# Mutations at the interface of a nanobody and a coelacanth chemokine

## The starting design

The starting design was a 119-residue nanobody, modelled with all three CDRs and part of its framework against growth-regulated protein homolog beta isoform X1 from Latimeria chalumnae. All structures and binding effects here were computed, and only experiments could confirm them.

Target: MSRGTSLALLALLLCAVIDSGEQRRCFCSRKISYVSVRQIKTLEIIHPSVDCDQMQIMAVLKTGSKICLDPNARMVKKVLRLLARKYQIS

Starting design: QVQLQESGGGLVQAGGSLRLSCAASGITSSVEYTAWYRQTPGKQRERIAIIYKLFPPAYVDSVKGRFTISRDDAKNTMYLQMNSLIPEDTAVYYCNLGESYGDSNERFWGRGTQVTVSS

A model of the two together, with the target as the first chain:
């Protein structure tokens, strides 16, 4: 009795533990903390969604490479403010 | 803790208007964005409007020209003005806020407010 009951309870507890993870899917898997404004061709904002809780910033460089910028990095915030001034003036 | 409370939902005839409000309390750090989402039964929530600290508001195509997001920083309150409503706008509307501190982000949700547009 105790052996069969214990195995069943353990199996139920293991299933409950496995089911508890939260999944997030963001476009950017790696984020870079610095880029020169002179290297940037365009910036694209990927808005938050149910699958990704943060604003994502993708820079297309003049070389054609695409990188993701860390919006929380101090140097990235400086770049964004410089570019936001430029584009907001229009 | 950040708490969000929506108000202003209800029943309205097609072609009518509503203004939704989202009052925020417990903000302890920098607000990166605030947004409105909506959800119909059996579908995922969709972001329909967003306003950032640094960037102009953005809207999905289905609400552009009809809906306007705005905020009153003195009251910590965000608004969604909804004009020219159609039955397809019927949904639960959720307020959403992203707060950043240090190297991390956290987001918060209201409980939602029902908007029903009758034909």
């Amino acid at each position: 009795m105790s052996r069969g009951t214990s195995l069943a309870l353990l199996a139920l507890l293991l299933c409950a533990v496995i089911d508890s993870g939260e999944q997030r899917r963001c476009f950017c898997s790696r984020k870079i903390s610095y880029v020169s404004v002179r290297q940037i061709k365009t910036l694209e904002i990927i808005h938050p969604s149910v699958d990704c809780d943060q604003m994502q910033i993708m820079a297309v460089l003049k070389t054609g490479s695409k990188i993701c910028l860390d919006p929380n990095a101090r140097m990235v915030k400086k770049v964004l403010r410089l570019l936001a001034r430029k584009y907001q003036i229009s | 803790q950040v708490q969000l409370q929506e108000s202003g939902g209800g029943l309205v005839q097609a072609g009518g208007s509503l203004r939704l409000s989202c009052a925020a309390s417990g903000i302890t750090s920098s607000v990166e964005y605030t947004a409105w989402y909506r959800q119909t039964p059996g579908k995922q929530r969709e972001r329909i409007a967003i306003i950032y600290k640094l960037f102009p508001p953005a809207y999905v195509d289905s609400v552009k020209g009809r809906f306007t997001i705005s905020r009153d920083d003195a009251k910590n309150t965000m608004y969604l003005q909804m004009n020219s409503l159609i039955p397809e706008d019927t949904a639960v509307y959720y307020c959403n806020l992203g707060e950043s501190y240090g190297d991390s982000n956290e987001r918060f949700w209201g409980r939602g407010t029902q908007v029903t547009v009758s034909s």

Residues are numbered sequentially along each chain, not by an antibody scheme. The target's H47–D53 loop lay against binder Y33, Y37, R47, I50 and R107, and all but I50 hydrogen-bonded to its backbone. Beside it, binder Y52 and F55 covered target I45 and M55, with F55 also reaching L80. Each mutant was made from the running best and compared with it.

## The target loop and its hydrophobic flank

Y52→T + F55→W + R107→H was predicted to be damaging. Binder Y52 had hydrogen-bonded to target H47, F55 had lain on a hydrophobic patch, and R107 had bonded to the backbone of target S49 and V50. The mutant could not be placed reliably, perhaps because threonine and histidine fell short or tryptophan was too bulky.

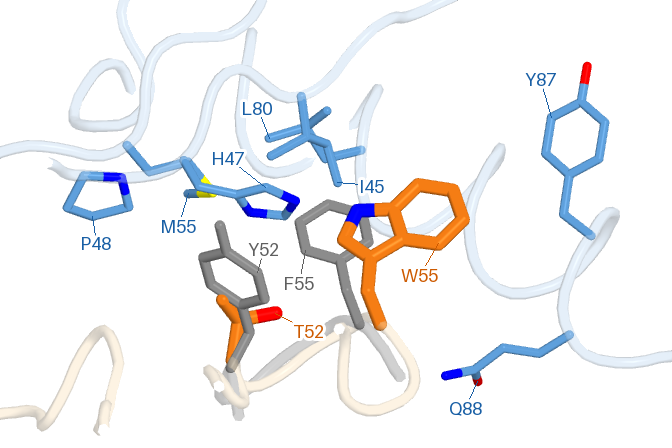
F55→W and Y52→T overlaid on the earlier pose near target I45, H47, M55 and L80, with old side chains gray, new ones orange and target residues blue. The close-ups each come from a single predicted structure, whose polar contacts are dashed; the text counts only contacts that most of the models share.

The prediction for Y33→F + Y52→H + R107→K was also damaging, and its pose was uncertain. These substitutions look conservative, but phenylalanine lacks the hydroxyl available to binder Y33 for its bond to the target D53 backbone. Histidine is shorter than tyrosine, and lysine lacks arginine's spread of hydrogen-bond donors.

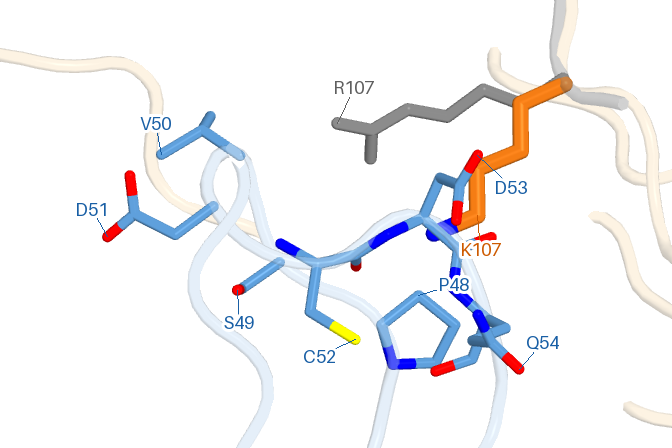
R107→K overlaid on the earlier pose beside target S49, V50 and D53.

## Around target Q54, M55 and N72

E32→L + S104→G + N105→T was predicted to be advantageous and became the running best. Binder positions 104 and 105 had only grazed the target. Now the G104 backbone bonded to target N72, T105 packed on target Q54 and bonded to it through its own backbone, and the D103 backbone reached target K31. Binder L32 only brushed target M55, where E32 had packed, so the gain plausibly came from CDR3, although no mutation was isolated.

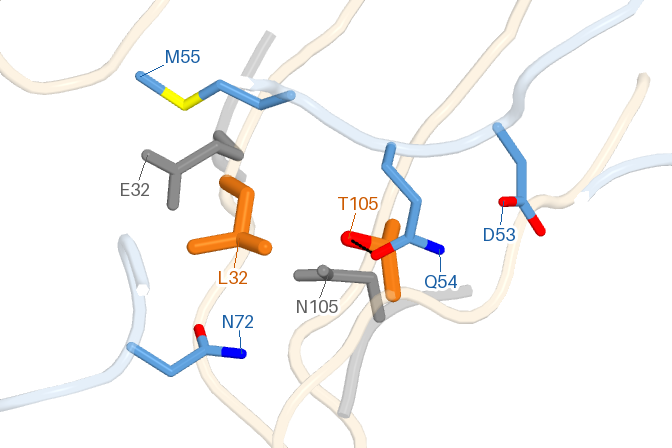
N105→T and E32→L near target D53, Q54, M55 and N72.

Y52→R + F55→L + S100→D was predicted to be severely damaging and gave no dependable pose. In the running best, binder F55 touched target I45, M55, L80, A84 and I89, and S100 hydrogen-bonded to target N72. Removing two aromatic rings and placing a charge beside that greasy surface may have undermined the fit.

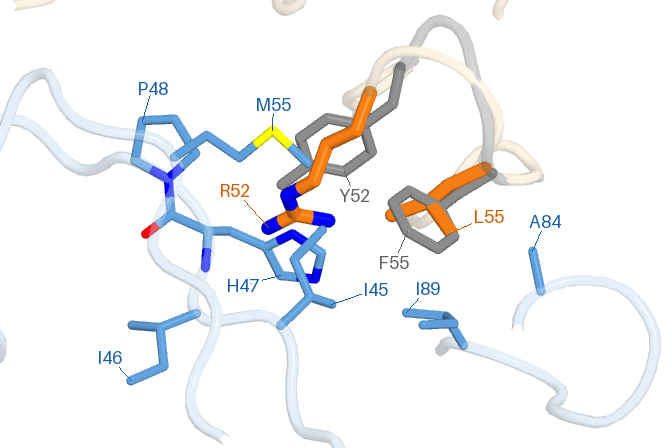
F55→L and Y52→R overlaid on the earlier pose near target I45, H47, M55 and I89.

For S100→G + G102→A + T105→L, the predicted effect was strongly damaging, with no settled placement. Binder S100 lost the hydroxyl available to target N72, G102 gained a methyl group near that residue, and leucine replaced the compact threonine on target Q54. Together these may have reshaped CDR3.

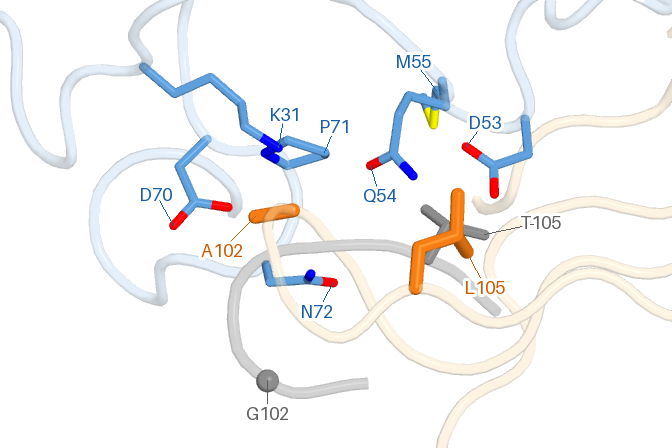
T105→L and G102→A overlaid on the earlier pose near target Q54 and N72.

L32→F + D103→Y + G104→A was likewise predicted to be highly damaging and left the binder's position unresolved. Binder D103 and G104 had reached target K31 and N72 through their backbones. Larger side chains could have disturbed that geometry, as could a ring at the lightly contacting position 32.

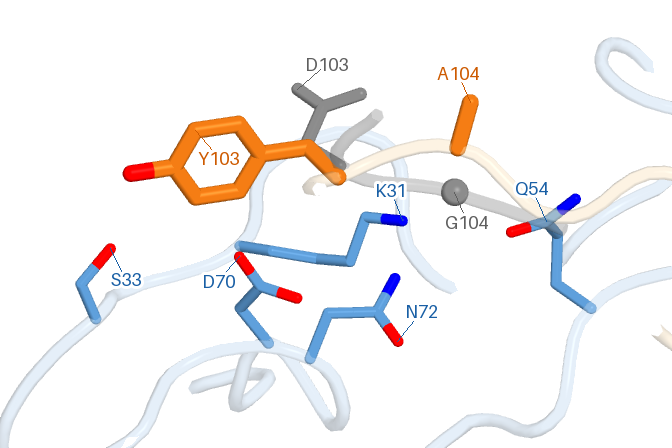
D103→Y and G104→A overlaid on the earlier pose near target K31, Q54 and N72.

S29→G + Y52→G + S100→P came out as severely damaging in the prediction, without a credible pose. Binder S29 had made no consistent contact, whereas S100 had bonded to target N72. Glycine at 52 removed the whole ring from target I45, H47 and M55, a plausible cause of the loss.

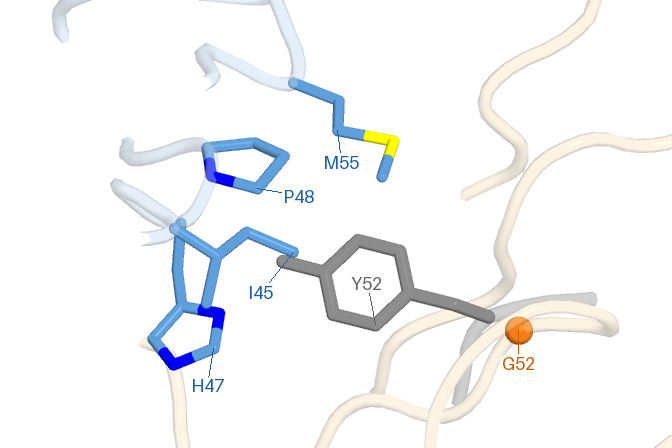
Y52→G overlaid on the earlier pose near target I45, H47, P48 and M55.

L32→Y + Y33→F was predicted to be very damaging, and the placement became unreliable. Binder Y33 had packed on target P48 and M55 and bonded to the D53 backbone. Phenylalanine kept the ring but not the hydroxyl, suggesting that packing alone was insufficient, though added bulk at 32 could also be responsible.

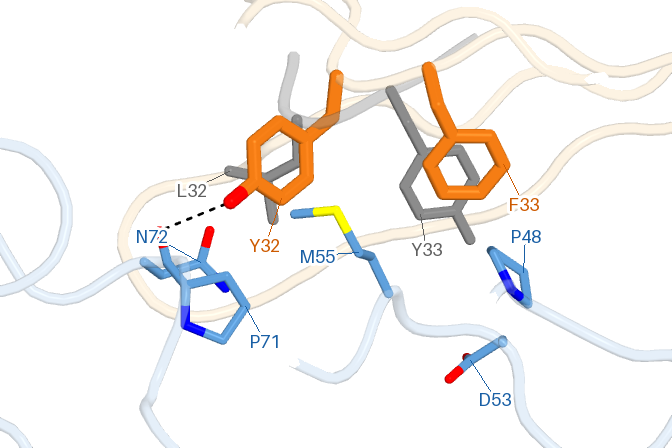
L32→Y and Y33→F near target P48, D53, M55 and N72.

## The CDR2 tip and the CDR3 loop

L54→G + D103→S was predicted to be advantageous, and both mutations were carried forward. Binder L54 had packed on target R81, whereas glycine only skimmed target K77, and S103 no longer held target K31. The neighbours rearranged: binder Y52 left target H47 to pack on P48 and P71 and hydrogen-bond to N72, while F55 left target I45. A more flexible CDR2 tip may have allowed these rings to settle differently.

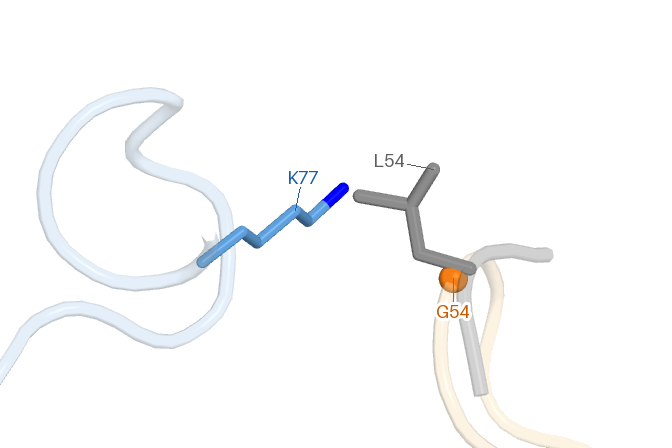
L54→G beside target K77, with the old binder overlaid on the new pose.

A heavily damaging effect was predicted for Y33→M + G54→I + R107→K, which found no convincing pose. Methionine could not reproduce binder Y33's bond to the target D53 backbone, and lysine replaced the arginine holding target S49 and V50. Isoleucine may also have stiffened the CDR2 tip.

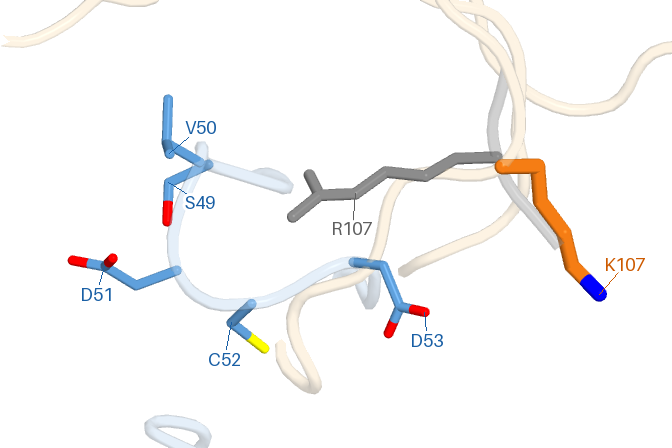
R107→K overlaid on the earlier pose along target S49 to D53.

Y33→G + K53→R was predicted to be strongly damaging and could not be positioned with confidence. Binder K53 had scarcely reached target K77, and arginine preserved its charge. The likelier cause was removal of the Y33 side chain from target P48 and D53.

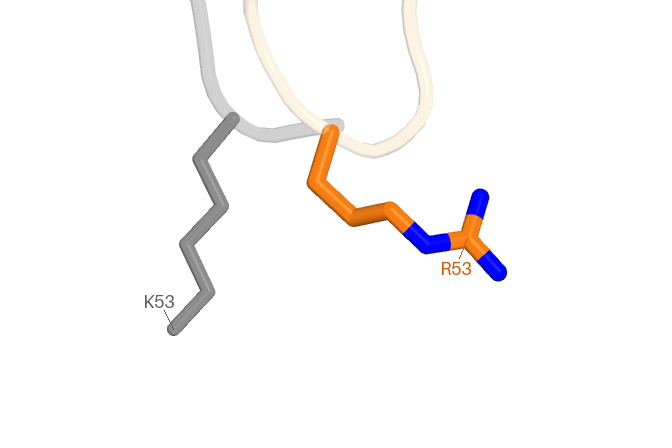
K53→R overlaid on the earlier pose, with no target residue close enough to be drawn.

G98→A + S100→P + Y101→R was predicted to be advantageous and became the running best. None of these binder positions contacted the target consistently before or after. Elsewhere, binder T105 gained packing on target D53 and Y52 lost it on target P48. The contacts do not clearly explain the gain, though alanine and proline may have restrained CDR3. S100→P had also appeared in a damaging mutant, so its effect could not be judged apart from its companions and background.

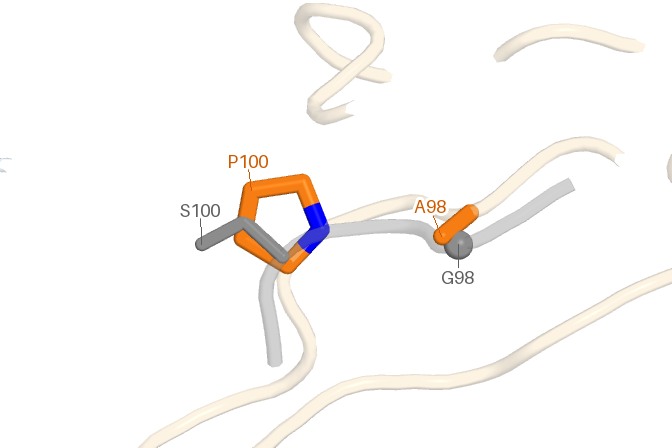
G98→A and S100→P, with no target residue close enough to be drawn.

## Around target P48 and D53

L32→W + Y33→S + T105→H was predicted to be severely damaging, with no trustworthy pose. Binder Y33 and T105 had both packed on target D53. Serine kept a hydroxyl but probably lacked tyrosine's reach, while tryptophan and histidine added bulk near target N72 and D53.

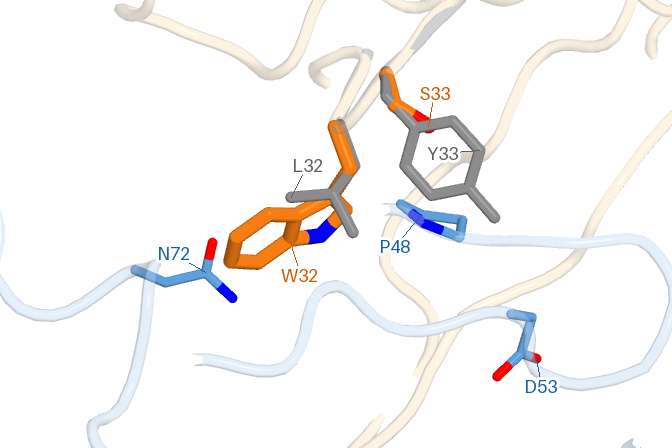
Y33→S and L32→W overlaid on the earlier pose near target P48, D53 and N72.

The model rated L32→S + I50→E + T105→I as highly damaging and could not place it reliably. Binder I50 had rested on target H47 and P48, where a carboxylate would probably be costly to bury. Isoleucine at 105 also removed a polar group beside target D53, while position 32 had made little contact.

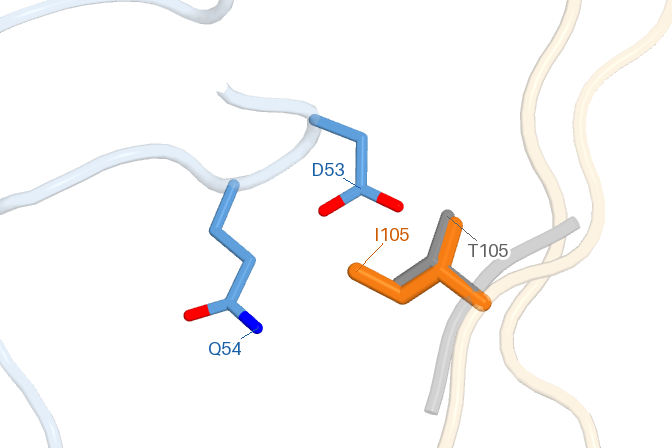
T105→I overlaid on the earlier pose beside target D53 and Q54.

Y33→N + I50→V + K53→V was predicted to be very damaging, and its pose was again uncertain. Binder Y33 and I50 had both rested on target P48, so shortening them together may have left that proline poorly covered. Binder K53 had been marginal to the interface.

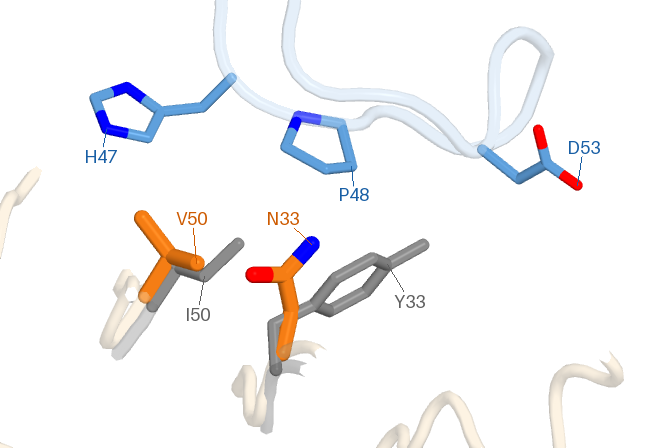
Y33→N and I50→V overlaid on the earlier pose near target H47, P48 and D53.

P100→S + S103→N + R107→K was predicted to be strongly damaging. Binder K107 formed a salt bridge with target D53 but lost arginine's bonds to the S49 and V50 backbone. Packing also disappeared between binder Y33, Y37 and R47 and target D53, S49 and H47, respectively, although binder Y52 regained target P48 and F55 regained target I45. Positions 100 and 103 stayed out of steady contact. The salt bridge apparently did not compensate for a looser hold on the loop, but removing the proline may have contributed.

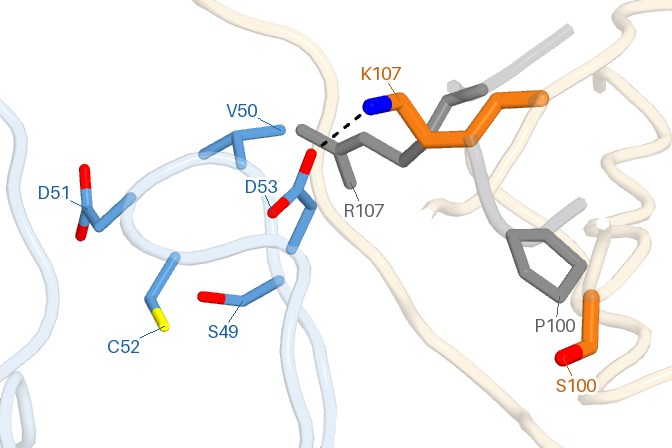
R107→K and P100→S, shown with target S49, V50 and D53.

## The interface as a whole

The best design carried E32→L + L54→G + G98→A + S100→P + Y101→R + D103→S + S104→G + N105→T. It was predicted to be far better than the start, with moderate confidence in its interface.

Final design: QVQLQESGGGLVQAGGSLRLSCAASGITSSVLYTAWYRQTPGKQRERIAIIYKGFPPAYVDSVKGRFTISRDDAKNTMYLQMNSLIPEDTAVYYCNLAEPRGSGTERFWGRGTQVTVSS

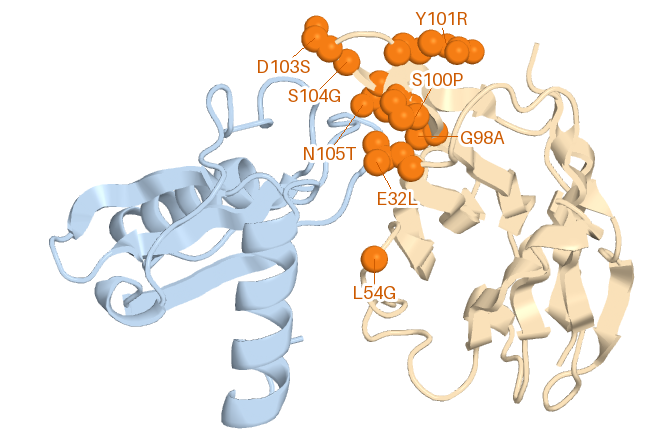
The whole final complex, with the target pale blue, the binder pale orange and side chains that differ from the start as orange spheres.

The predictions favored a binder that grips the target's H47–D53 loop through both backbone hydrogen bonds and packing. That meant tyrosine at 33 for target P48 and D53, arginine at 107 for the S49 and V50 backbone, and hydrophobic I50 on target H47 and P48, supported by framework Y37 and R47. Two binder aromatics covered the flank: Y52 on target M55 and P71, with a hydrogen bond to N72, and F55 on target M55, I57, P71, K77 and L80.

The predicted gains came from the periphery, in combinations that included glycine at binder 54 and 104, compact polar threonine at 105, and alanine and proline within CDR3. The predictions argued against replacing binder Y33, I50, Y52, F55 or R107, even conservatively, and against large rings at 32 or bigger side chains at 105. Because mutations always came in groups, these preferences remain inferences about individual positions.